Binder design against the DUF2199 domain-containing protein from Telluria group

Target, DUF2199 domain-containing protein: MKLVLFEYTCKCCGNFYKAPQINPYAYGEFLLRKRNSPTLRYLDALNTPAYAEVADELRVNEYTRALDDITRADVLQIIFGSAACDPDVDGEPFELGLLPCCTDCGETVSISWQITDPIEFVEKDLIPATFSGWLNLTGRDRKKKVLAVLTRLSRFAPTRGRREEI
Binder, a nanobody, and the first parent sequence: EVQLVESGGGLVQPGGSLRLSCAASGSTFSRFPTAWYRQAPGKGRELVAGITRTSSTHYADSVKGRFTISRDNAKNTLYLQMNSLRPEDTAVYYCAFIRFHRFFPFQRHYWGQGTLVTVSS

The two are predicted to dock like this:
């Protein structure tokens, strides 16, 4: 599929590098990344029932039901990979919000990122994300899963180019 | 807070033309990528046309050569000129601006309320 390039500045070694991302004009499409790995998965959120199901859980969850729609949508994007996507064969989760690995040192912490301007494109074949673990959960177990992911992220949320926590 | 108000929708015959407008308040369109999207009954929201901060334009294949996106920075207004309209162009049209999240390399769309375009005889 046709992806766009973003420019990144590595926090650890200062390297400037480019990495692919979903075209930001596309709506409801995302890349998922794995920590300390170049591995990618593709998410078509508009055609993925699990995406709407996690969104519904956030509308009723005690930590997120009072958030405005924009903030709740941000939380959804942050947690969806850990909540509902099947992990890689090594057990590591795929997440929407991870930064790409630095091409020089491999670290996933960046000072800054921005889309290339004018926009640069790259073609990549992507493996779709899968949701078998989520689909096998009962409604009660889905609530527990979402709560567990929310609690873990809020306590241990890394600063992704900023010092603020969610 | 940025508010977006679309206008210019309506009923038009096949082959006709419409011009959609989107007025922004609370911020300027020139600071953000902006776009027109549409949603037909029973379908997902899809990109129609986008314009970057540097005025580069992008079109869905289905509208190339028929639709033109433009922006008037002095009026803080986004436009979509729609020519040679077809029944399959019938949809609610939304303008949006796109911000990148402060902490994550993903986008957030900020939507207007939409304006209905109906193309039928």
């Amino acid at each position: 599929m046709k992806l766009v390039l973003f420019e990144y500045t590595c926090k650890c070694c200062g390297n400037f590098y480019k990495a692919p991302q979903i075209n930001p004009y596309a709506y409801g499409e995302f890349l998922l990344r794995k920590r300390n790995s170049p591995t990618l998965r593709y998410l078509d959120a508009l055609n993925t029932p699990a995406y709407a199901e996690v969104a519904d859980e956030l509308r009723v969850n005690e930590y997120t039901r009072a958030l405005d729609d924009i903030t709740r949508a941000d939380v959804l994007q942050i947690i969806f990979g850990s909540a509902a996507c099947d992990p890689d064969v090594d057990g590591e989760p795929f997440e929407l919000g991870l930064l790409p690995c630095c091409t020089d040192c491999g670290e996933t912490v960046s000072i800054s990122w921005q889309i290339t301007d004018p926009i640069e494109f790259v073609e990549k074949d992507l493996i779709p994300a899968t949701f078998s673990g989520w689909l096998n959960l009962t409604g009660r177990d889905r609530k527990k899963k979402v709560l567990a992911v929310l609690t873990r992220l809020s306590r241990f949320a890394p600063t992704r180019g900023r010092r603020e926590e969610i | 807070e940025v508010q977006l108000v679309e206008s210019g929708g309506g009923l038009v015959q096949p082959g006709g033309s419409l011009r959609l407008s989107c007025a922004a308040s609370g911020s300027t369109f020139s600071r953000f990528p902006t776009a027109w999207y549409r949603q037909a009954p029973g379908k997902g929201r899809e990109l129609v046309a986008g314009i970057t901060r540097t005025s580069s334009t992008h079109y869905a294949d289905s509208v190339k050569g028929r639709f033109t996106i433009s922006r008037d920075n002095a009026k803080n207004t986004l436009y979509l000129q729609m020519n040679s309209l077809r029944p399959e162009d019938t949809a609610v049209y939304y303008c949006a601006f796109i911000r990148f999240h402060r902490f994550f390399p993903f986008q957030r769309h900020y939507w207007g309320q939409g304006t209905l375009v109906t193309v039928s005889s």

All structures and effects below come from a structure prediction model, not from measurement, and no experiment has confirmed them; residues are numbered sequentially along each chain.

1. Problem: Step 1 applies T52S + I98D + R108K, one mutation in CDR2 and two in CDR3. How does the trio compare with the parent sequence? Solution: It is computed to be highly unfavorable, so the parent sequence stays. In the parent, the backbone of T52 hydrogen-bonds to target Y25, I98 packs on the same tyrosine, and R108 forms a salt bridge with target D74. The mutant has no reliable predicted placement, so its contacts cannot be read. Putting a charge where I98 met an aromatic ring may contribute.

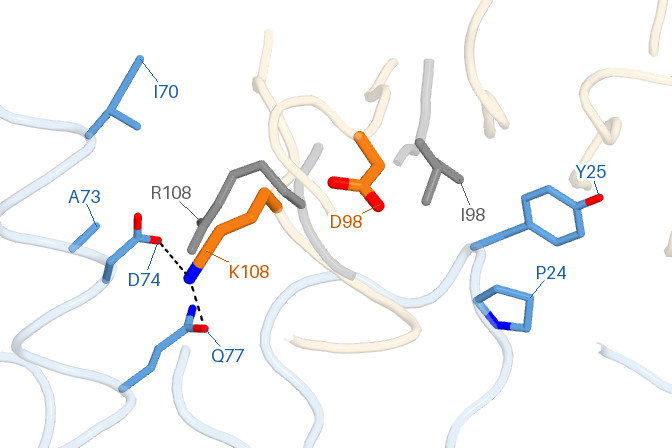
Close-up of R108K and I98D with target residues Y25, D74 and Q77 among those drawn; the old side chain is gray, the new one orange and the target blue. Throughout, dashed lines are the polar contacts of just the one model drawn; some don't hold up in repeat predictions, and the text doesn't count them.

2. Problem: Step 2 tries R53H + I98L + Y110L, in CDR2 and CDR3. Stronger or weaker? Solution: The triple mutant is expected to be a far weaker binder, and the parent sequence is kept. R53 only grazes target D117, while I98 packs on Y25 and Y110 on I70. Again the model settles on no dependable pose. Losing the aromatic ring of Y110 is one possible factor, but the three changes cannot be separated.

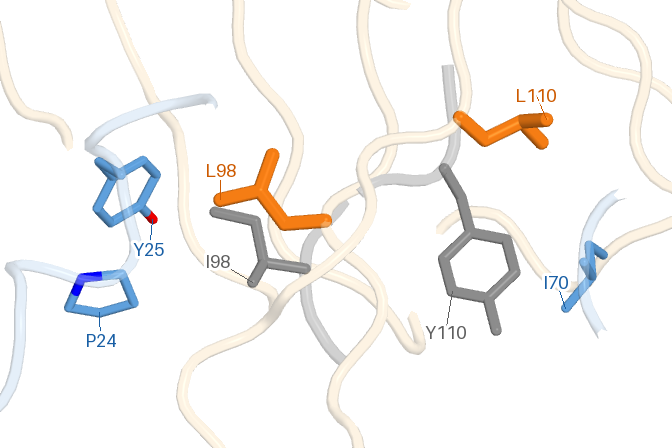
Close-up of I98L and Y110L, with target residues P24, Y25 and I70.

3. Problem: In step 3, P33V alters CDR1 alone. What happens to predicted affinity? Solution: It stays about the same, and the parent sequence is unchanged. Both P33 and V33 pack on target Y25, probably because both are small and nonpolar. Nearby, T52 trades its contacts with Y25 for new ones with D117 and I119.

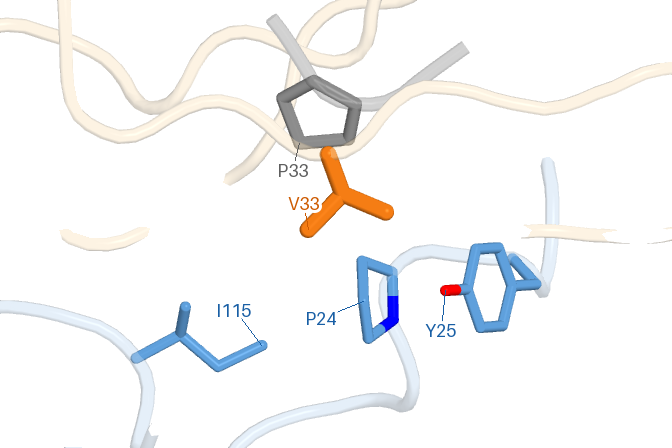
Close-up of P33V, with target residues P24, Y25 and I115.

4. Problem: Step 4 is R108W, a single mutation in CDR3. Can tryptophan stand in for arginine? Solution: Predicted affinity falls, and R108 remains. The arginine packs on target A73, hydrogen-bonds to Q77 and forms a salt bridge with D74. No trustworthy pose emerges for W108, but an uncharged side chain cannot replace that salt bridge, which may explain the loss.

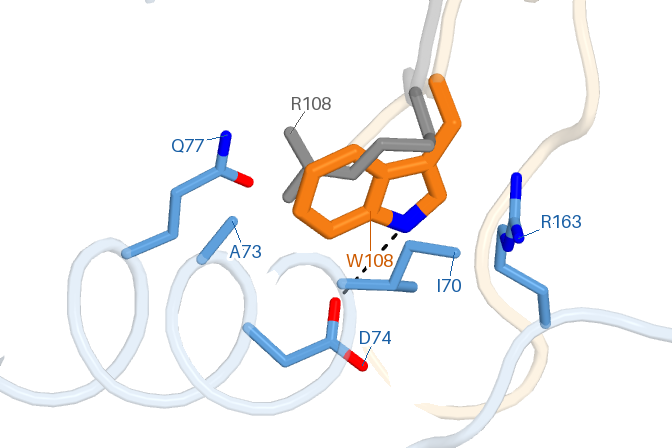
Close-up of R108W, with target residues I70, A73, D74, Q77 and R163.

5. Problem: Step 5 joins H58L in CDR2 to P105F in CDR3. Does the pair help or hurt? Solution: The pair is computed to be highly favorable, and both mutations enter the parent sequence. H58 packed on target I119; L58 reaches Y25 as well. P105 lay against G97, L98 and L99, whereas F105 packs on F6, Q21, G97 and W113. The backbone hydrogen bond at 105 moves from Q21 to G97. Larger nonpolar contact probably helps, though the two contributions are not separated.

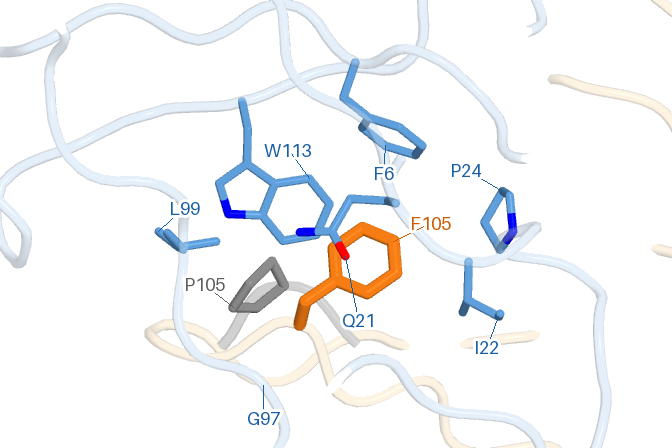
Close-up of P105F, with target residues F6, Q21, I22, P24, G97, L99 and W113.

6. Problem: Step 6 makes H101T + R102D in CDR3. What does swapping in a small polar residue and an acid do? Solution: The double mutant is expected to be a far weaker binder, so neither change is kept. H101 and R102 make only marginal contacts in the parent. D102 even gains a salt bridge with target R163, so the listed contacts do not explain the drop.

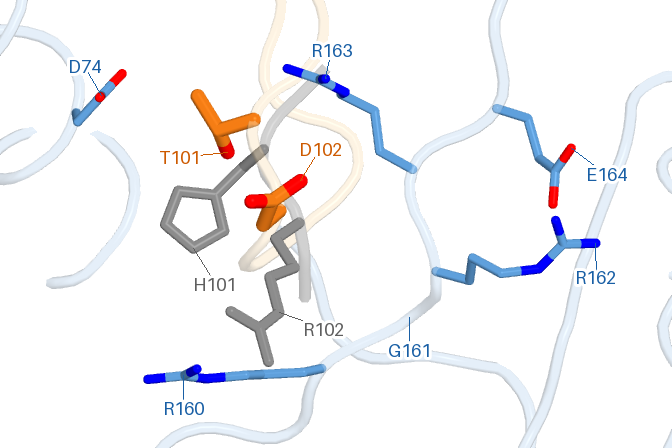
Close-up of R102D and H101T, with target residues D74, R160, G161, R162, R163 and E164.

7. Problem: Step 7 combines F104T + F105L + Q107I, all in CDR3. Where does this leave predicted affinity? Solution: It falls, and the parent sequence stands. F104 packed on target I78 and G97, but T104 hardly makes contact. L105 keeps F6, G97 and W113, loses Q21 and gains L99. Q107 held the backbone of A26 with a hydrogen bond; I107 packs on P24 instead. Less aromatic surface and a lost polar contact may both matter, in unknown shares.

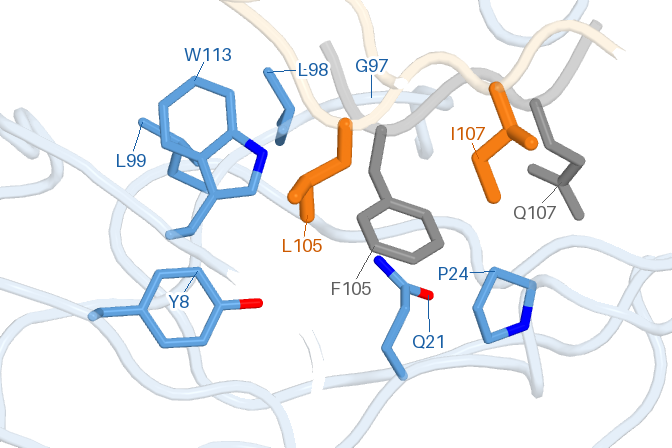
Close-up of F105L and Q107I, with target residues Y8, Q21, P24, G97, L98, L99 and W113.

8. Problem: Step 8 brings together P33T in CDR1 and R99V + Y110R in CDR3. Better or worse than the parent sequence? Solution: Much worse, by prediction, and none of the three is carried forward. T33 still packs on target Y25 but loses I166. Position 99 has no lasting target contact before or after. Y110 packed on I70, which R110 scarcely meets; a charged side chain probably suits that nonpolar neighbor poorly.

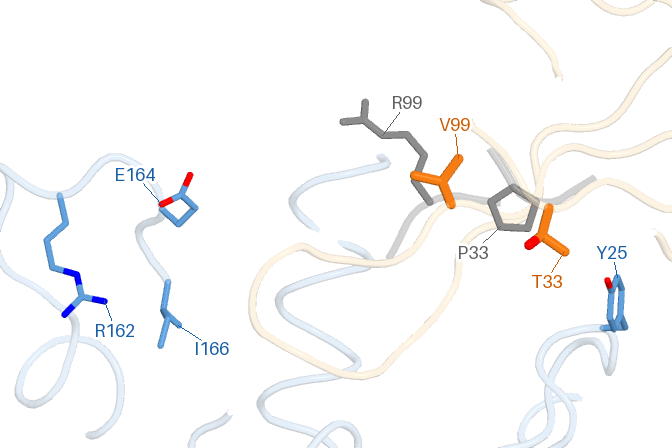
Close-up of P33T and R99V, with target residues Y25, R162, E164 and I166.

9. Problem: Step 9 is R99G by itself, in CDR3. Does a residue without a steady target contact matter? Solution: It appears to: the mutation is computed to be highly unfavorable, and R99 stays. Neither side chain holds the target, yet the pose shifts and Q107 loses its hydrogen bond to the backbone of target A26. Glycine's flexibility may unsettle the loop, though the contacts do not prove it.

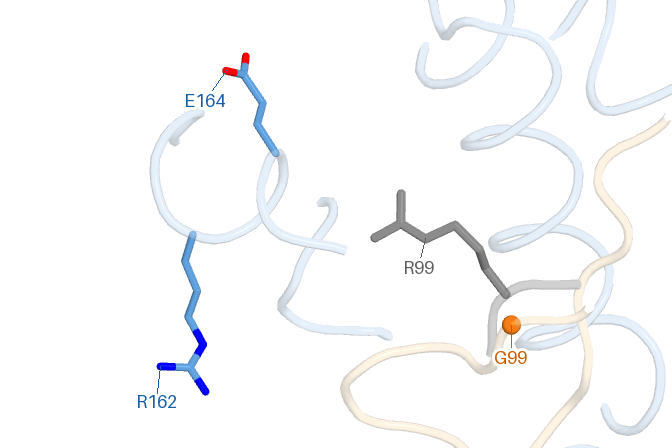
Close-up of R99G, with target residues R162 and E164.

10. Problem: Step 10 introduces T54R in CDR2 with F106L + Q107R in CDR3. What is the combined effect? Solution: The triple mutant is expected to be a stronger binder, and all three mutations join the parent sequence. T54 hydrogen-bonded to target D117; R54 forms a salt bridge with it and also bonds to the backbone of I115. L106 loses I78 but keeps Q77, L96 and G97. R107 extends the bond to the backbone of A26 to those of N23 and E29. The added charge and polar reach probably help, but no single mutation can claim the gain.

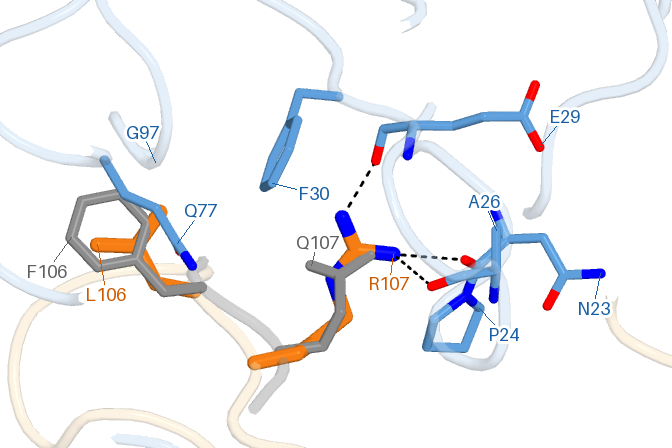
Close-up of Q107R and F106L, with target residues N23, P24, A26, E29, F30, Q77 and G97.

11. Problem: Step 11 pairs P33S in CDR1 with R108A in CDR3. How does it fare? Solution: Predicted affinity falls steeply, and the parent sequence is retained. S33 gains a hydrogen bond to target Y25 but loses I166. A108 still packs on I70, while the salt bridge from R108 to D74 disappears. That lost charge pairing is a likely contributor, though P33S changed too.

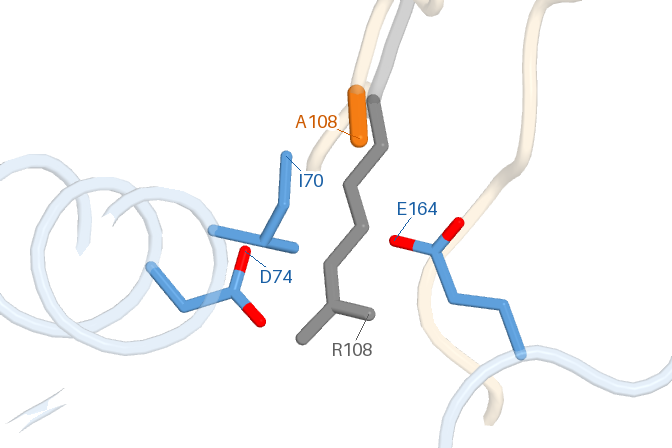
Close-up of R108A, with target residues I70, D74 and E164.

12. Problem: Step 12 is F104R, one mutation in CDR3. Is arginine better or worse here than phenylalanine? Solution: Better, by computation, and R104 enters the parent sequence. F104 packed only on target G97. R104 packs on G97 and L98, forms a salt bridge with E95 and hydrogen-bonds to the backbone of L96. The new charge pairing probably outweighs the nearby like charge of target R35.

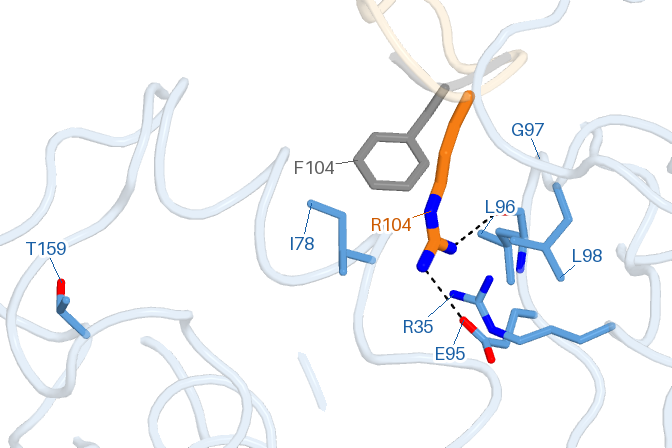
Close-up of F104R, with target residues R35, I78, E95, L96, G97, L98 and T159.

13. Problem: Step 13 replaces two arginines, R54N in CDR2 and R107Y in CDR3. What follows? Solution: The double mutant is expected to be a far weaker binder, so both arginines stay. N54 just grazes target D117, losing the salt bridge. Y107 packs on I22 but gives up the hydrogen bonds to the backbones of N23, A26 and E29. Lost charge and polar contacts fit the drop, without showing which matters more.

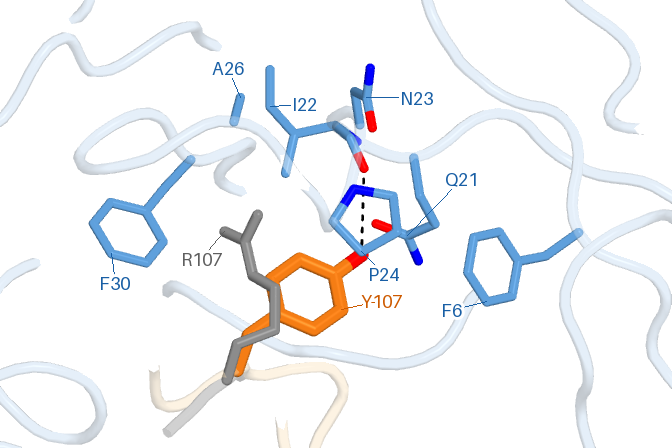
Close-up of R107Y, with target residues F6, Q21, I22, N23, P24, A26 and F30.

14. Problem: Step 14 applies T34A in CDR1, L58F in CDR2 and R104G in CDR3. Does the trio gain or lose? Solution: It loses heavily in the prediction, and the parent sequence holds. Position 34 touches target Y25 only lightly either way. F58 keeps Y25 and I119 but drops P24 and F121. G104 has no side chain to keep the salt bridge with E95, a probable part of the loss.

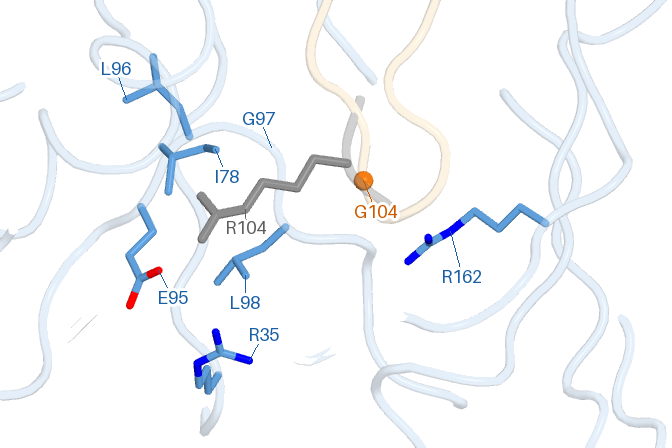
Close-up of R104G, with target residues R35, I78, E95, L96, G97, L98 and R162.

15. Problem: Step 15 sets P33S in CDR1 beside S56K in CDR2. Is a second positive charge near R54 useful? Solution: The pair is computed to be unfavorable, and neither mutation is kept. S33 still packs on target Y25. S56 hydrogen-bonded to D117 and packed on I119; K56 forms a salt bridge with D117 but leaves I119, and R54 no longer packs on D117. Two positive side chains may be competing for one aspartate.

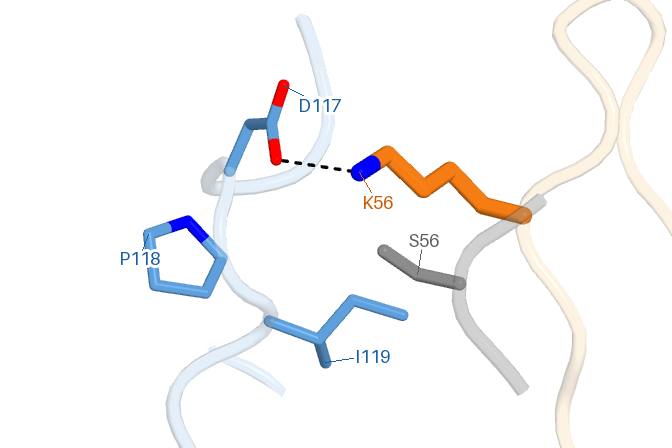
Close-up of S56K, with target residues D117, P118 and I119.

16. Problem: Step 16 is G50H in CDR2. Does adding a side chain where there was none pay off? Solution: No; predicted affinity falls sharply, and G50 stays. H50 packs on target Y25, which G50 barely reached. But the backbone of T52 loses its hydrogen bond to Y25, and L58 no longer packs there. The extra bulk probably displaces its neighbors.

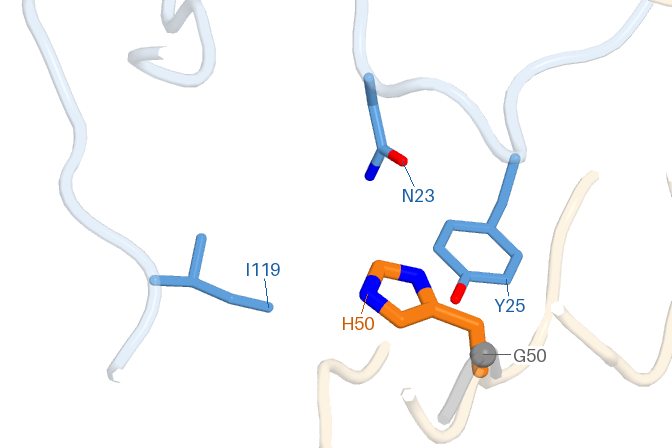
Close-up of G50H, with target residues N23, Y25 and I119.

17. Problem: Step 17 is F105I in CDR3, one nonpolar residue for another. Are they interchangeable? Solution: Apparently not: the mutant is expected to be a weaker binder, and F105 remains. I105 keeps target F6, Q21, W113 and the backbone bond with G97, and gains Y8 and L99, but stops packing on I22, P24 and G97. The smaller, non-aromatic side chain probably fills this pocket less well.

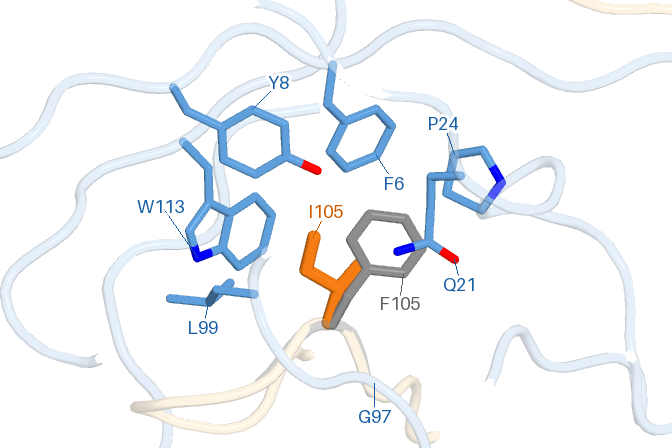
Close-up of F105I, with target residues F6, Y8, Q21, P24, G97, L99 and W113.

The best design overall is the parent sequence from step 12, carrying T54R, H58L, F104R, P105F, F106L and Q107R. It is predicted to be far better than the starting nanobody.

Final binder: EVQLVESGGGLVQPGGSLRLSCAASGSTFSRFPTAWYRQAPGKGRELVAGITRRSSTLYADSVKGRFTISRDNAKNTLYLQMNSLRPEDTAVYYCAFIRFHRFRFLRRHYWGQGTLVTVSS

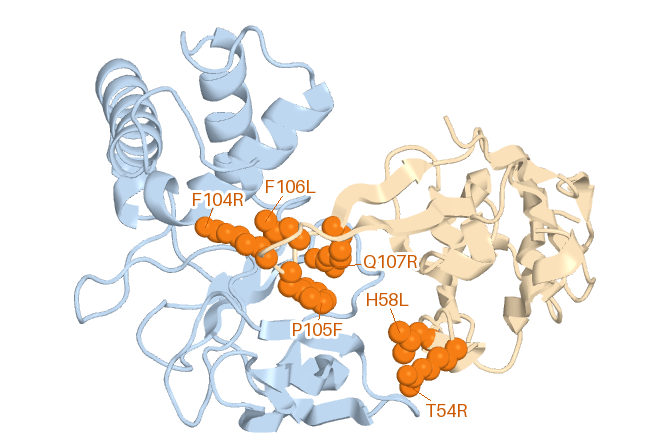
The whole final complex, with the target pale blue, the binder pale orange and the side chains that differ from the start as orange spheres.

What this target wants from a binder, as far as the predictions go, is a nonpolar core ringed by well-placed positive charge. At 105 they favor phenylalanine against target F6, I22, P24 and W113; isoleucine alone does worse, and leucine appears only in a losing group. At 104, arginine paired with E95 improves on phenylalanine by itself. Arginine at 108, facing D74, looks worth keeping: tryptophan alone is worse, and lysine and alanine occur only in losing groups. Arginines at 54, near D117, and 107, along the backbones of N23, A26 and E29, are favored with less certainty, since each was only tested alongside other changes. The same doubt covers leucine at 58 and 106.

Target Y25 is met by many binder residues. Small nonpolar residues suit position 33, where proline and valine come out equal. The predictions advise against bulk at G50 and against glycine at R99, even though R99 makes no steady contact. They also give reason for caution about a second positive charge beside R54, and about replacing I98 or Y110, though those changes were only seen in combination.